# Side-chain substitutions in a nanobody against NusB

The target is transcription antitermination protein NusB from Actinomycetota, possibly a single domain of it: MHRAGLIPAGGAAASVTSVPGFGTRREAREDALAVLYEAEIAGGSSQEALGRRAVPPSDYAVEIALGVDADRERLDGLLRSHLVGWRLERLAVVDRALARMAAWELAHRDDVPTGVVLSEAVALATQYCGGDSPRFLNGVLRAVADEVRGIT

The starting nanobody is: QVQLVESGGGLVQPGGSLRLSCAASGFTFTDYLMYWVRQPPGKGLEWVSGIVRKGDYSIYADSVEGRFTIIRDNDKKMVYLQMTSLKTEDTAVYYCAKGRWSNSESGLSYEGQGTQVTVSS

Predicted starting complex, target first:
Amino acid sequence: MHRAGLIPAGGAAASVTSVPGFGTRREAREDALAVLYEAEIAGGSSQEALGRRAVPPSDYAVEIALGVDADRERLDGLLRSHLVGWRLERLAVVDRALARMAAWELAHRDDVPTGVVLSEAVALATQYCGGDSPRFLNGVLRAVADEVRGIT
Amino acid sequence: QVQLVESGGGLVQPGGSLRLSCAASGFTFTDYLMYWVRQPPGKGLEWVSGIVRKGDYSIYADSVEGRFTIIRDNDKKMVYLQMTSLKTEDTAVYYCAKGRWSNSESGLSYEGQGTQVTVSS
Repeated sequence: MHRAGLIPAGGAAASVTSVPGFGTRREAREDALAVLYEAEIAGGSSQEALGRRAVPPSDYAVEIALGVDADRERLDGLLRSHLVGWRLERLAVVDRALARMAAWELAHRDDVPTGVVLSEAVALATQYCGGDSPRFLNGVLRAVADEVRGIT
Repeated sequence: QVQLVESGGGLVQPGGSLRLSCAASGFTFTDYLMYWVRQPPGKGLEWVSGIVRKGDYSIYADSVEGRFTIIRDNDKKMVYLQMTSLKTEDTAVYYCAKGRWSNSESGLSYEGQGTQVTVSS
């Protein structure tokens, strides 16, 4: 017997999907953030965190999570050079994961406008981080953007 | 039309090896992550392994980590699954699956007939 269809989370099948569009990459970024967070809490890799999932997230989320791990030292170096008064190791886990993801997009996805990377990072920081994190991360990431893409 | 054609399955003893092949057509192969999924007897589909577009990084379900290797050949539009140290619980129909661009898509897309892998004494 031959089948066509999709493998949904939890085993249920569904056949109709929307075309990728506005907001699609927001969801991928949320999933990537969760993978990076889980990897850090577990003391392991994004590959290991992805392996534990019943269904892998979308392609962009997988690429972000693996890309951050593969380029970790460079991304951390970029962040450290622009963290004024703070050490990267003292950021909350979510803040650090978000910063690494945004820095990865700035360094590796020239097809994503700088303003989009920054606004998405602020939106995620507003939703998942506390206090002044959105303002703080916006400042650090704007400085990273200036370094890797030039002043905008 | 997306087409994925699997081959290379067969009967093998526990501890044995097999290499599965998947020929892809009908879509821009290099735009998607590619996956292997399987359906064990009497169970639902489960993902096994995935590989990024360039082929330089891969992910594995915990149950196969260290035993299976996924490879892609973008020039030939082929995906492979090298299986070693096979166990009876690896018995399943194996399908090649195309990745997805958004979470609104419900999981991974597969189209092929699959290839049967049977691991028994």

Numbering runs sequentially along each chain and follows no antibody scheme. All structures and binding effects here, however reasonable they look, are computed rather than measured.

The site is a NusB loop, Arg53 to Ser58, and the helices around it. Initially, binder Tyr35, Trp47 and Leu108 gather around target Pro56, while the backbones of binder Leu33 and Arg100 hydrogen-bond to target Asp59. Beyond the loop, a target helix presents Val62, Glu63, Leu66 and Ala70. Each design is made from, and compared with, the parent sequence, meaning the best one so far.

## 1. Leu33 to Asp and Gly99 to Asn

With Leu33 to Asp in CDR1 and Gly99 to Asn in CDR3, the nanobody is predicted to bind much more weakly. Its Leu33 normally rests against target Asp59, Val62 and Glu63, and its Gly99 only grazes that Asp59. The variant cannot be placed reliably. A carboxylate beside acidic target residues is a plausible problem, but the substitutions cannot be separated.

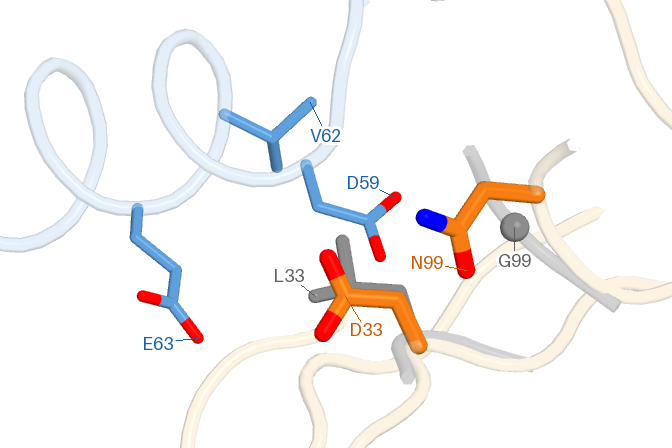
Leu33 to Asp and Gly99 to Asn, overlaid on the parent pose, with old side chains gray, new ones orange and target Asp59, Val62 and Glu63 blue. Throughout, dashed lines are the polar contacts of just the one model drawn; the text goes by what most predictions agree on, which may be fewer bonds.

## 2. Ser58 to Leu

Changing binder Ser58 to Leu gives weaker predicted binding. This serine, at the end of CDR2, hydrogen-bonds to target Gln47 through its backbone, which leucine could also do in principle. With no dependable model of the new complex, the contacts leave the loss unexplained.

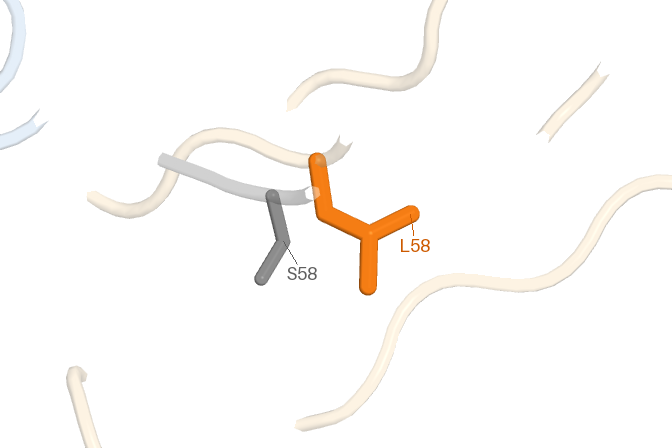
Binder Ser58 to Leu, with no target residue near enough to draw.

## 3. Tyr57 to Leu

The Tyr57 to Leu design is predicted to bind more tightly and becomes the parent sequence. At this CDR2 position, tyrosine touches target Ala70, whereas leucine reaches Leu66 as well. The aliphatic side chain probably fits this nonpolar helix face better. The nanobody also shifts, separating its Trp101 from target Pro20 and breaking the hydrogen bond from its Asn103 to target Ser58.

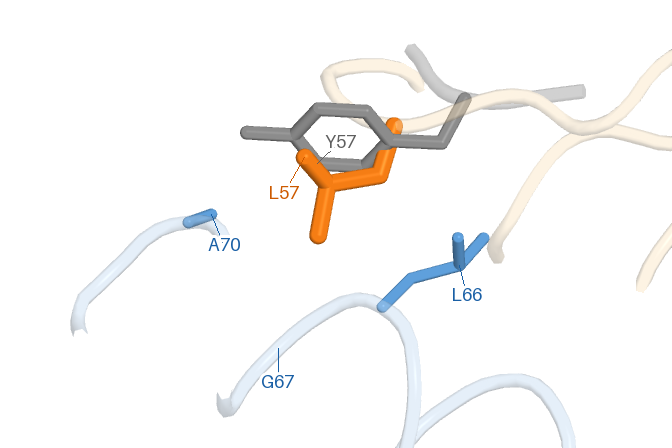
Tyr57 to Leu beside target Leu66, Gly67 and Ala70.

## 4. Ile59 to Asn

Predicted binding is much weaker after Ile59 to Asn. The isoleucine, just past CDR2, sits among target Leu50, Val62 and Leu66. Asparagine meets only Gln47 and Leu66, and a polar amide is probably poor cover for this hydrophobic patch. Binder Trp47 also loses its hydrogen bond to the target Arg53 backbone, although binder Leu108 gains contact with target Pro56.

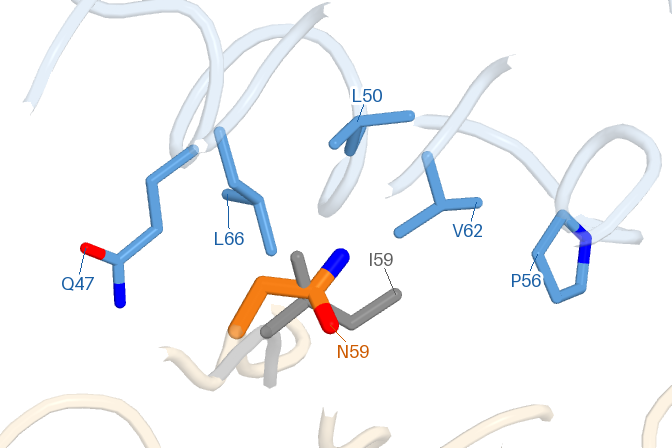
Ile59 to Asn among target Gln47, Leu50, Pro56, Val62 and Leu66.

## 5. Ser106 to Gly

Ser106 to Gly, in CDR3, yields a design predicted to bind more tightly, so it is carried forward. Neither residue touches NusB consistently, but the pose changes and binder Ser102 now meets target Thr24. Glycine may let the loop adopt a more favorable shape, though direct contacts do not explain the gain.

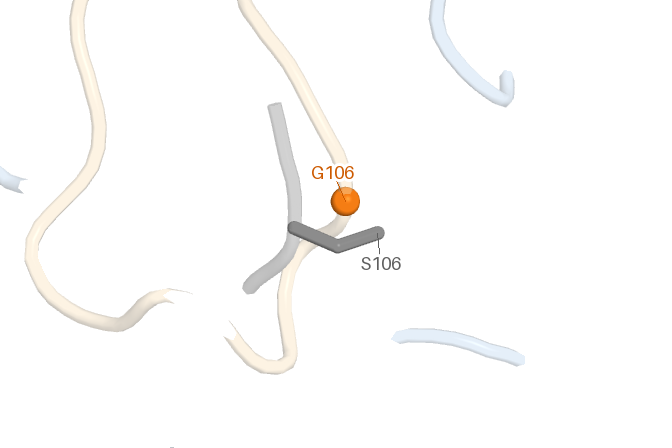
Ser106 to Gly, with the old binder overlaid on the new pose and no target residue close enough to draw.

## 6. Arg100 to Ile

With Arg100 to Ile, the design is expected to bind much more weakly. This CDR3 arginine hydrogen-bonds to the target Pro56 backbone, lies against target Ser58 and holds target Asp59 through its own backbone. Isoleucine merely brushes Asp59.

The nanobody moves, gaining a hydrogen bond from its Tyr35 to target Asp59 but losing the one from its Leu33, along with CDR3 contacts to target Thr24 and Glu27. Branching so close to the main chain may disturb the backbone pairing.

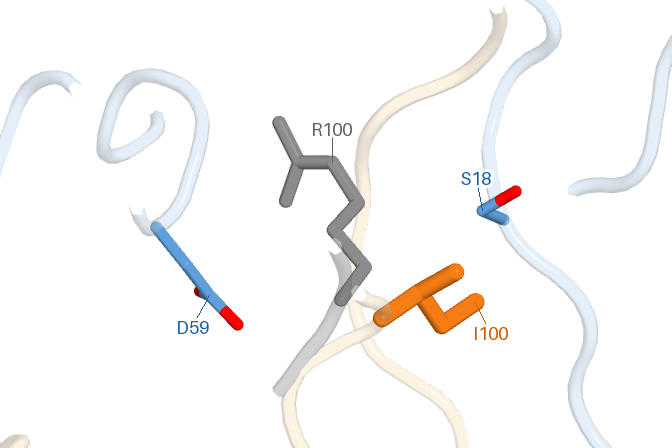
Arg100 to Ile near target Ser18 and Asp59, with the old binder overlaid on the new pose.

## 7. Tyr35 to Phe

Tyr35 to Phe weakens predicted binding. Either ring at this framework position lies against target Pro56, although the pose shifts. The missing hydroxyl may help position the ring, but no lost contact accounts for the result.

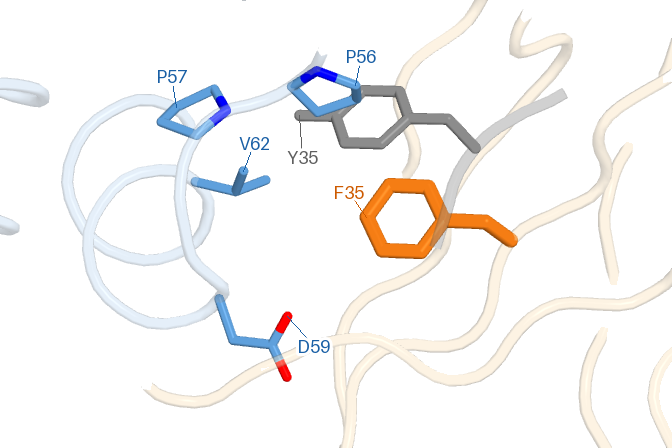
Tyr35 to Phe beside target Pro56, Pro57, Asp59 and Val62.

## 8. Val52 to Leu and Trp101 to Leu

A design combining Val52 to Leu with Trp101 to Leu is predicted to bind more tightly, and both join the parent sequence. In CDR2, binder Val52 touches only target Glu63, while the longer leucine also reaches Val62 and Leu66. Binder Leu33 gives up its own contact with Glu63.

In CDR3, binder Trp101, which is back against target Pro20 in the parent, gives way to a leucine that only skims target Thr24 and Ser58. Fuller coverage of the helix is an appealing explanation, but the credit belongs to the pair.

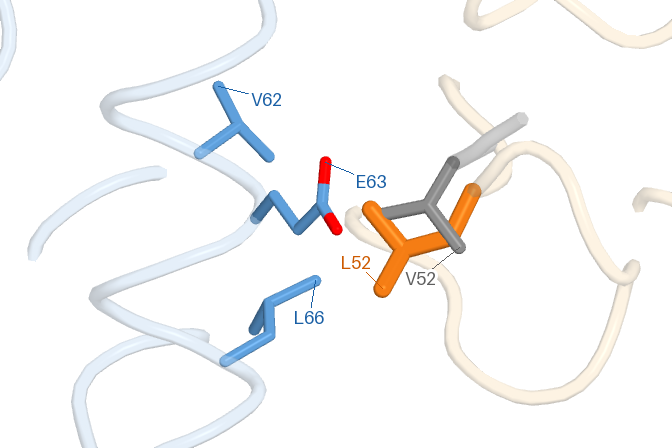
Val52 to Leu against target Val62, Glu63 and Leu66.

## 9. Tyr35 to Lys and Leu57 to Val

Together, Tyr35 to Lys and Leu57 to Val make predicted binding much weaker. In the parent, the tyrosine covers target Pro56 and the leucine spans target Leu66 and Ala70. No trustworthy pose emerges for the variant. Lysine may bring charge against the proline, and valine may be too short for the helix, so either or both could be responsible.

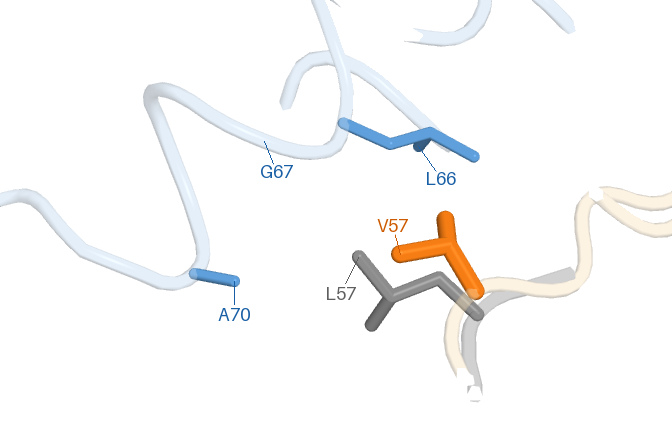
Leu57 to Val, overlaid on the parent pose, with target Leu66, Gly67 and Ala70.

## 10. Arg100 to Met

Arg100 to Met leaves predicted binding about the same, so arginine stays. Methionine loses the hydrogen bond to target Pro56 but keeps the backbone bonds to Asp59 and lies against target Ala9, Pro57 and Ser58. The binder framework also picks up contacts with target Arg3 and Ile7. Set beside the isoleucine result, this suggests that a long, flexible side chain matters more here than a positive charge.

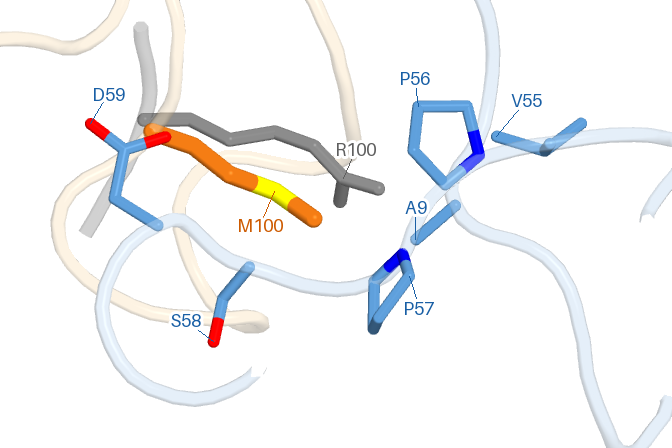
Arg100 to Met with target Ala9 and the stretch from Val55 to Asp59.

## 11. Asn103 to Arg

The Asn103 to Arg design is predicted to bind about as tightly as the parent sequence and is not kept. This CDR3 asparagine hydrogen-bonds to target Glu27, Asp31 and the Ser58 backbone. Arginine stays against Glu27 and forms salt bridges with target Glu30 and Asp31, but releases Ser58. That loss, plus the cost of desolvating charges, may cancel the benefit.

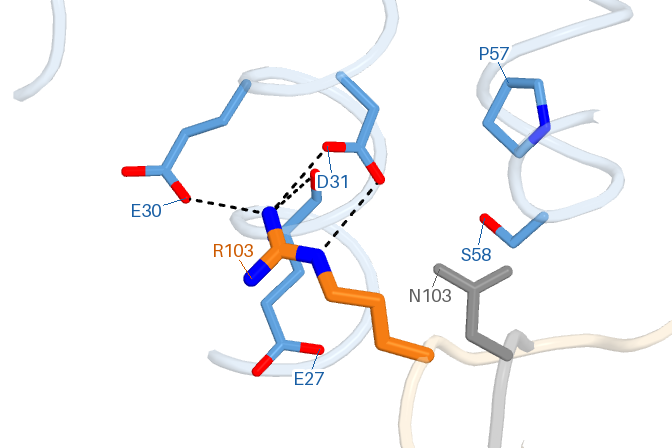
Asn103 to Arg near target Glu27, Glu30, Asp31, Pro57 and Ser58.

## 12. Leu33 to Tyr

After Leu33 to Tyr, the nanobody is predicted to bind much more weakly. The leucine fits against target Asp59 and Val62 while its backbone hydrogen-bonds to Asp59. The variant's placement is uncertain, so it is only an inference that the larger ring crowds this spot.

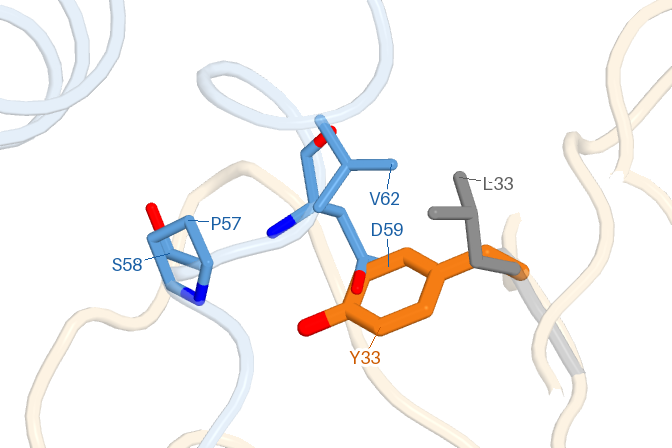
Leu33 to Tyr, overlaid on the parent pose, with target Pro57, Ser58, Asp59 and Val62.

## 13. Leu52 to Ser

Modelled binding is weaker with Leu52 to Ser. Leucine spans target Val62, Glu63 and Leu66, whereas the small, polar serine makes no lasting contact. Nearby, binder Ile59 trades target Val62 for Gln47. The hydrophobic face of the helix is probably left less well covered.

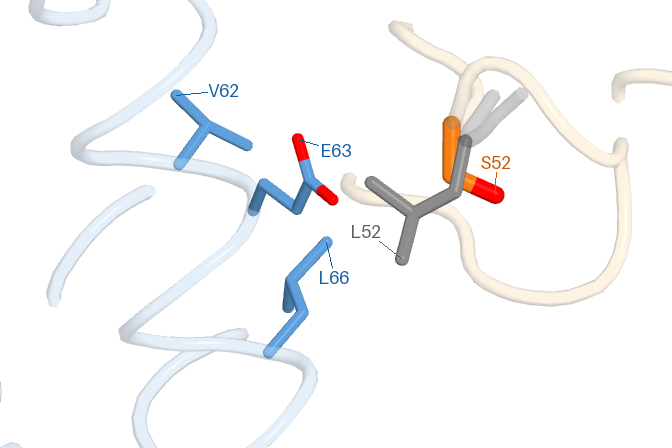
Leu52 to Ser opposite target Val62, Glu63 and Leu66.

## 14. Gly107 to Glu

Gly107 to Glu makes little difference to predicted binding, and the parent sequence is retained. The CDR3 glycine has no persistent contact with NusB, while glutamate leans on target Val55. Touching a nonpolar residue with a charged side chain apparently adds little here.

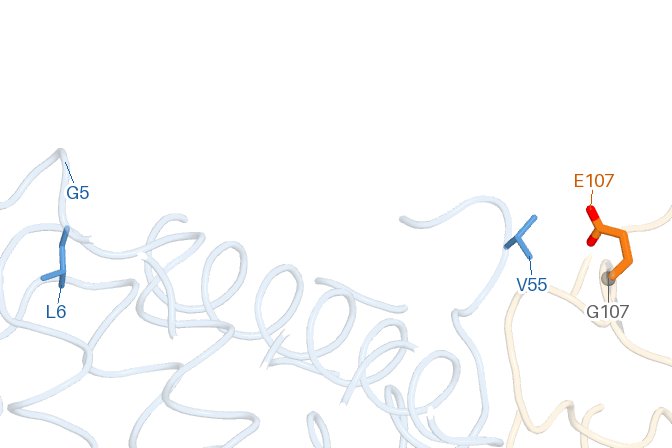
Gly107 to Glu near target Gly5, Leu6 and Val55.

## 15. Leu52 to Arg

Substituting binder Leu52 to Arg gives a design predicted to bind much more weakly. Leucine's contacts include target Glu63, a conceivable partner for arginine, but also the nonpolar Val62 and Leu66. The variant finds no convincing pose. Since serine costs less, forcing a bulky, charged group into this space seems worse than leaving it underfilled.

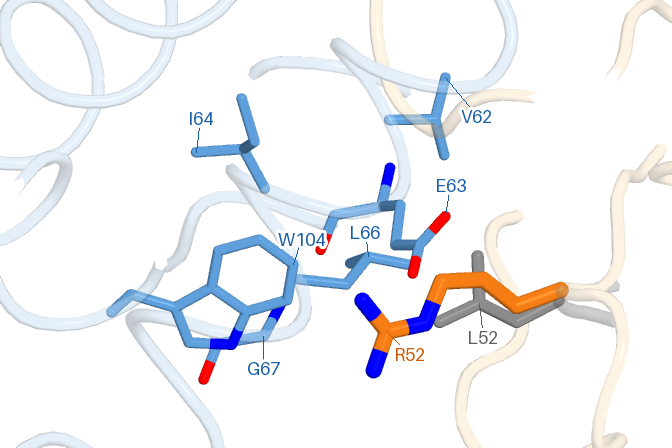
Leu52 to Arg, overlaid on the parent pose, with target residues including Val62, Glu63, Leu66 and Trp104.

## 16. Ile59 to Gln

The Ile59 to Gln design is expected to bind much more weakly. Isoleucine bridges target Leu50, Val62 and Leu66, but glutamine retains only Leu66. Binder Trp47 also loses hold of target Leu50 and the Arg53 backbone, and binder Asp62 loses its backbone hydrogen bond to target Gly51. As with asparagine, an amide seems unable to replace the hydrophobic packing that steadies neighboring contacts.

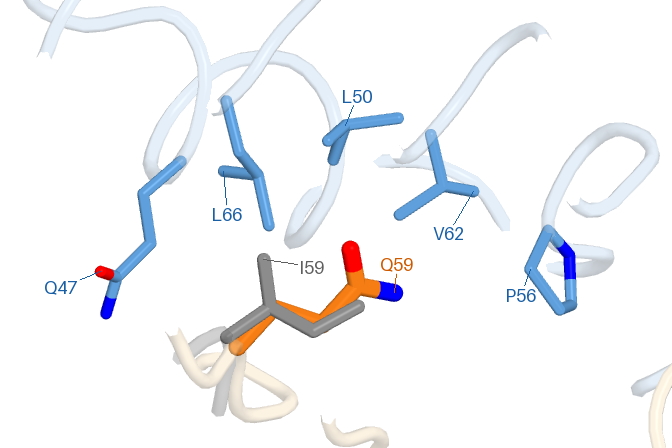
Ile59 to Gln among target Gln47, Leu50, Pro56, Val62 and Leu66.

## 17. Tyr35 to Arg

Much weaker binding is predicted for Tyr35 to Arg. Arginine gives up the ring's contact with target Pro56 for a hydrogen bond to the Pro57 backbone and a salt bridge with Asp59. The nanobody shifts, its Leu33 and Arg100 lose backbone hydrogen bonding to target Asp59, and its Leu52 leaves target Val62. The new charge pair apparently displaces more valuable interactions.

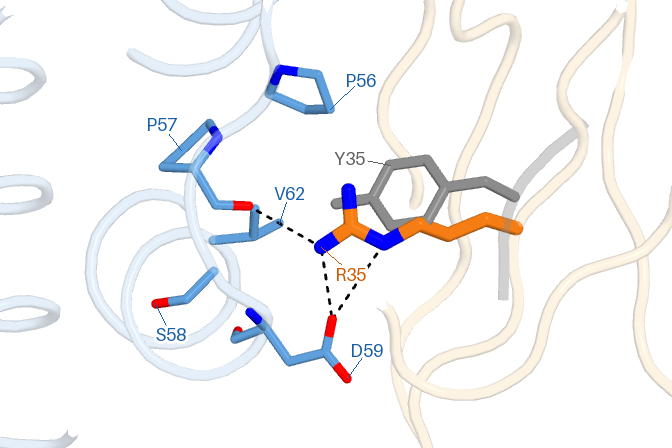
Tyr35 to Arg with target Pro56, Pro57, Ser58, Asp59 and Val62.

## The best design and what NusB wants

The best design comes from design 8 and carries Val52 to Leu, Tyr57 to Leu, Trp101 to Leu and Ser106 to Gly. It is predicted to bind much more tightly than the starting nanobody, and its interface is modelled with confidence.

Its sequence is: QVQLVESGGGLVQPGGSLRLSCAASGFTFTDYLMYWVRQPPGKGLEWVSGILRKGDLSIYADSVEGRFTIIRDNDKKMVYLQMTSLKTEDTAVYYCAKGRLSNSEGGLSYEGQGTQVTVSS

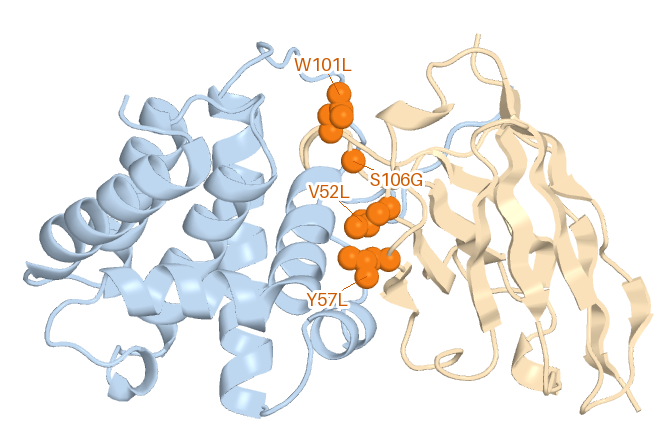
The final complex, with NusB pale blue, the nanobody pale orange and side chains that differ from the start as orange spheres.

The predictions favor aliphatic side chains at binder positions 52, 57 and 59, covering target Leu50, Val62, Leu66 and Ala70. Around target Pro56, they favor keeping binder Tyr35, hydroxyl included, alongside Trp47 and Leu108, which are not varied here. At target Asp59, they favor intact backbone hydrogen bonds, supported by leucine at binder position 33 and a flexible arginine or methionine at 100. Glycine is preferred to serine at binder position 106, while 103 and 107 tolerate the charged residues tried.

The changes to avoid in the binder, by these predictions, are polar or charged groups at 52 and 59, a bulky ring at 33, isoleucine at 100 and arginine at 35. Although the site offers several acidic residues, new salt bridges bring no predicted gain in these designs.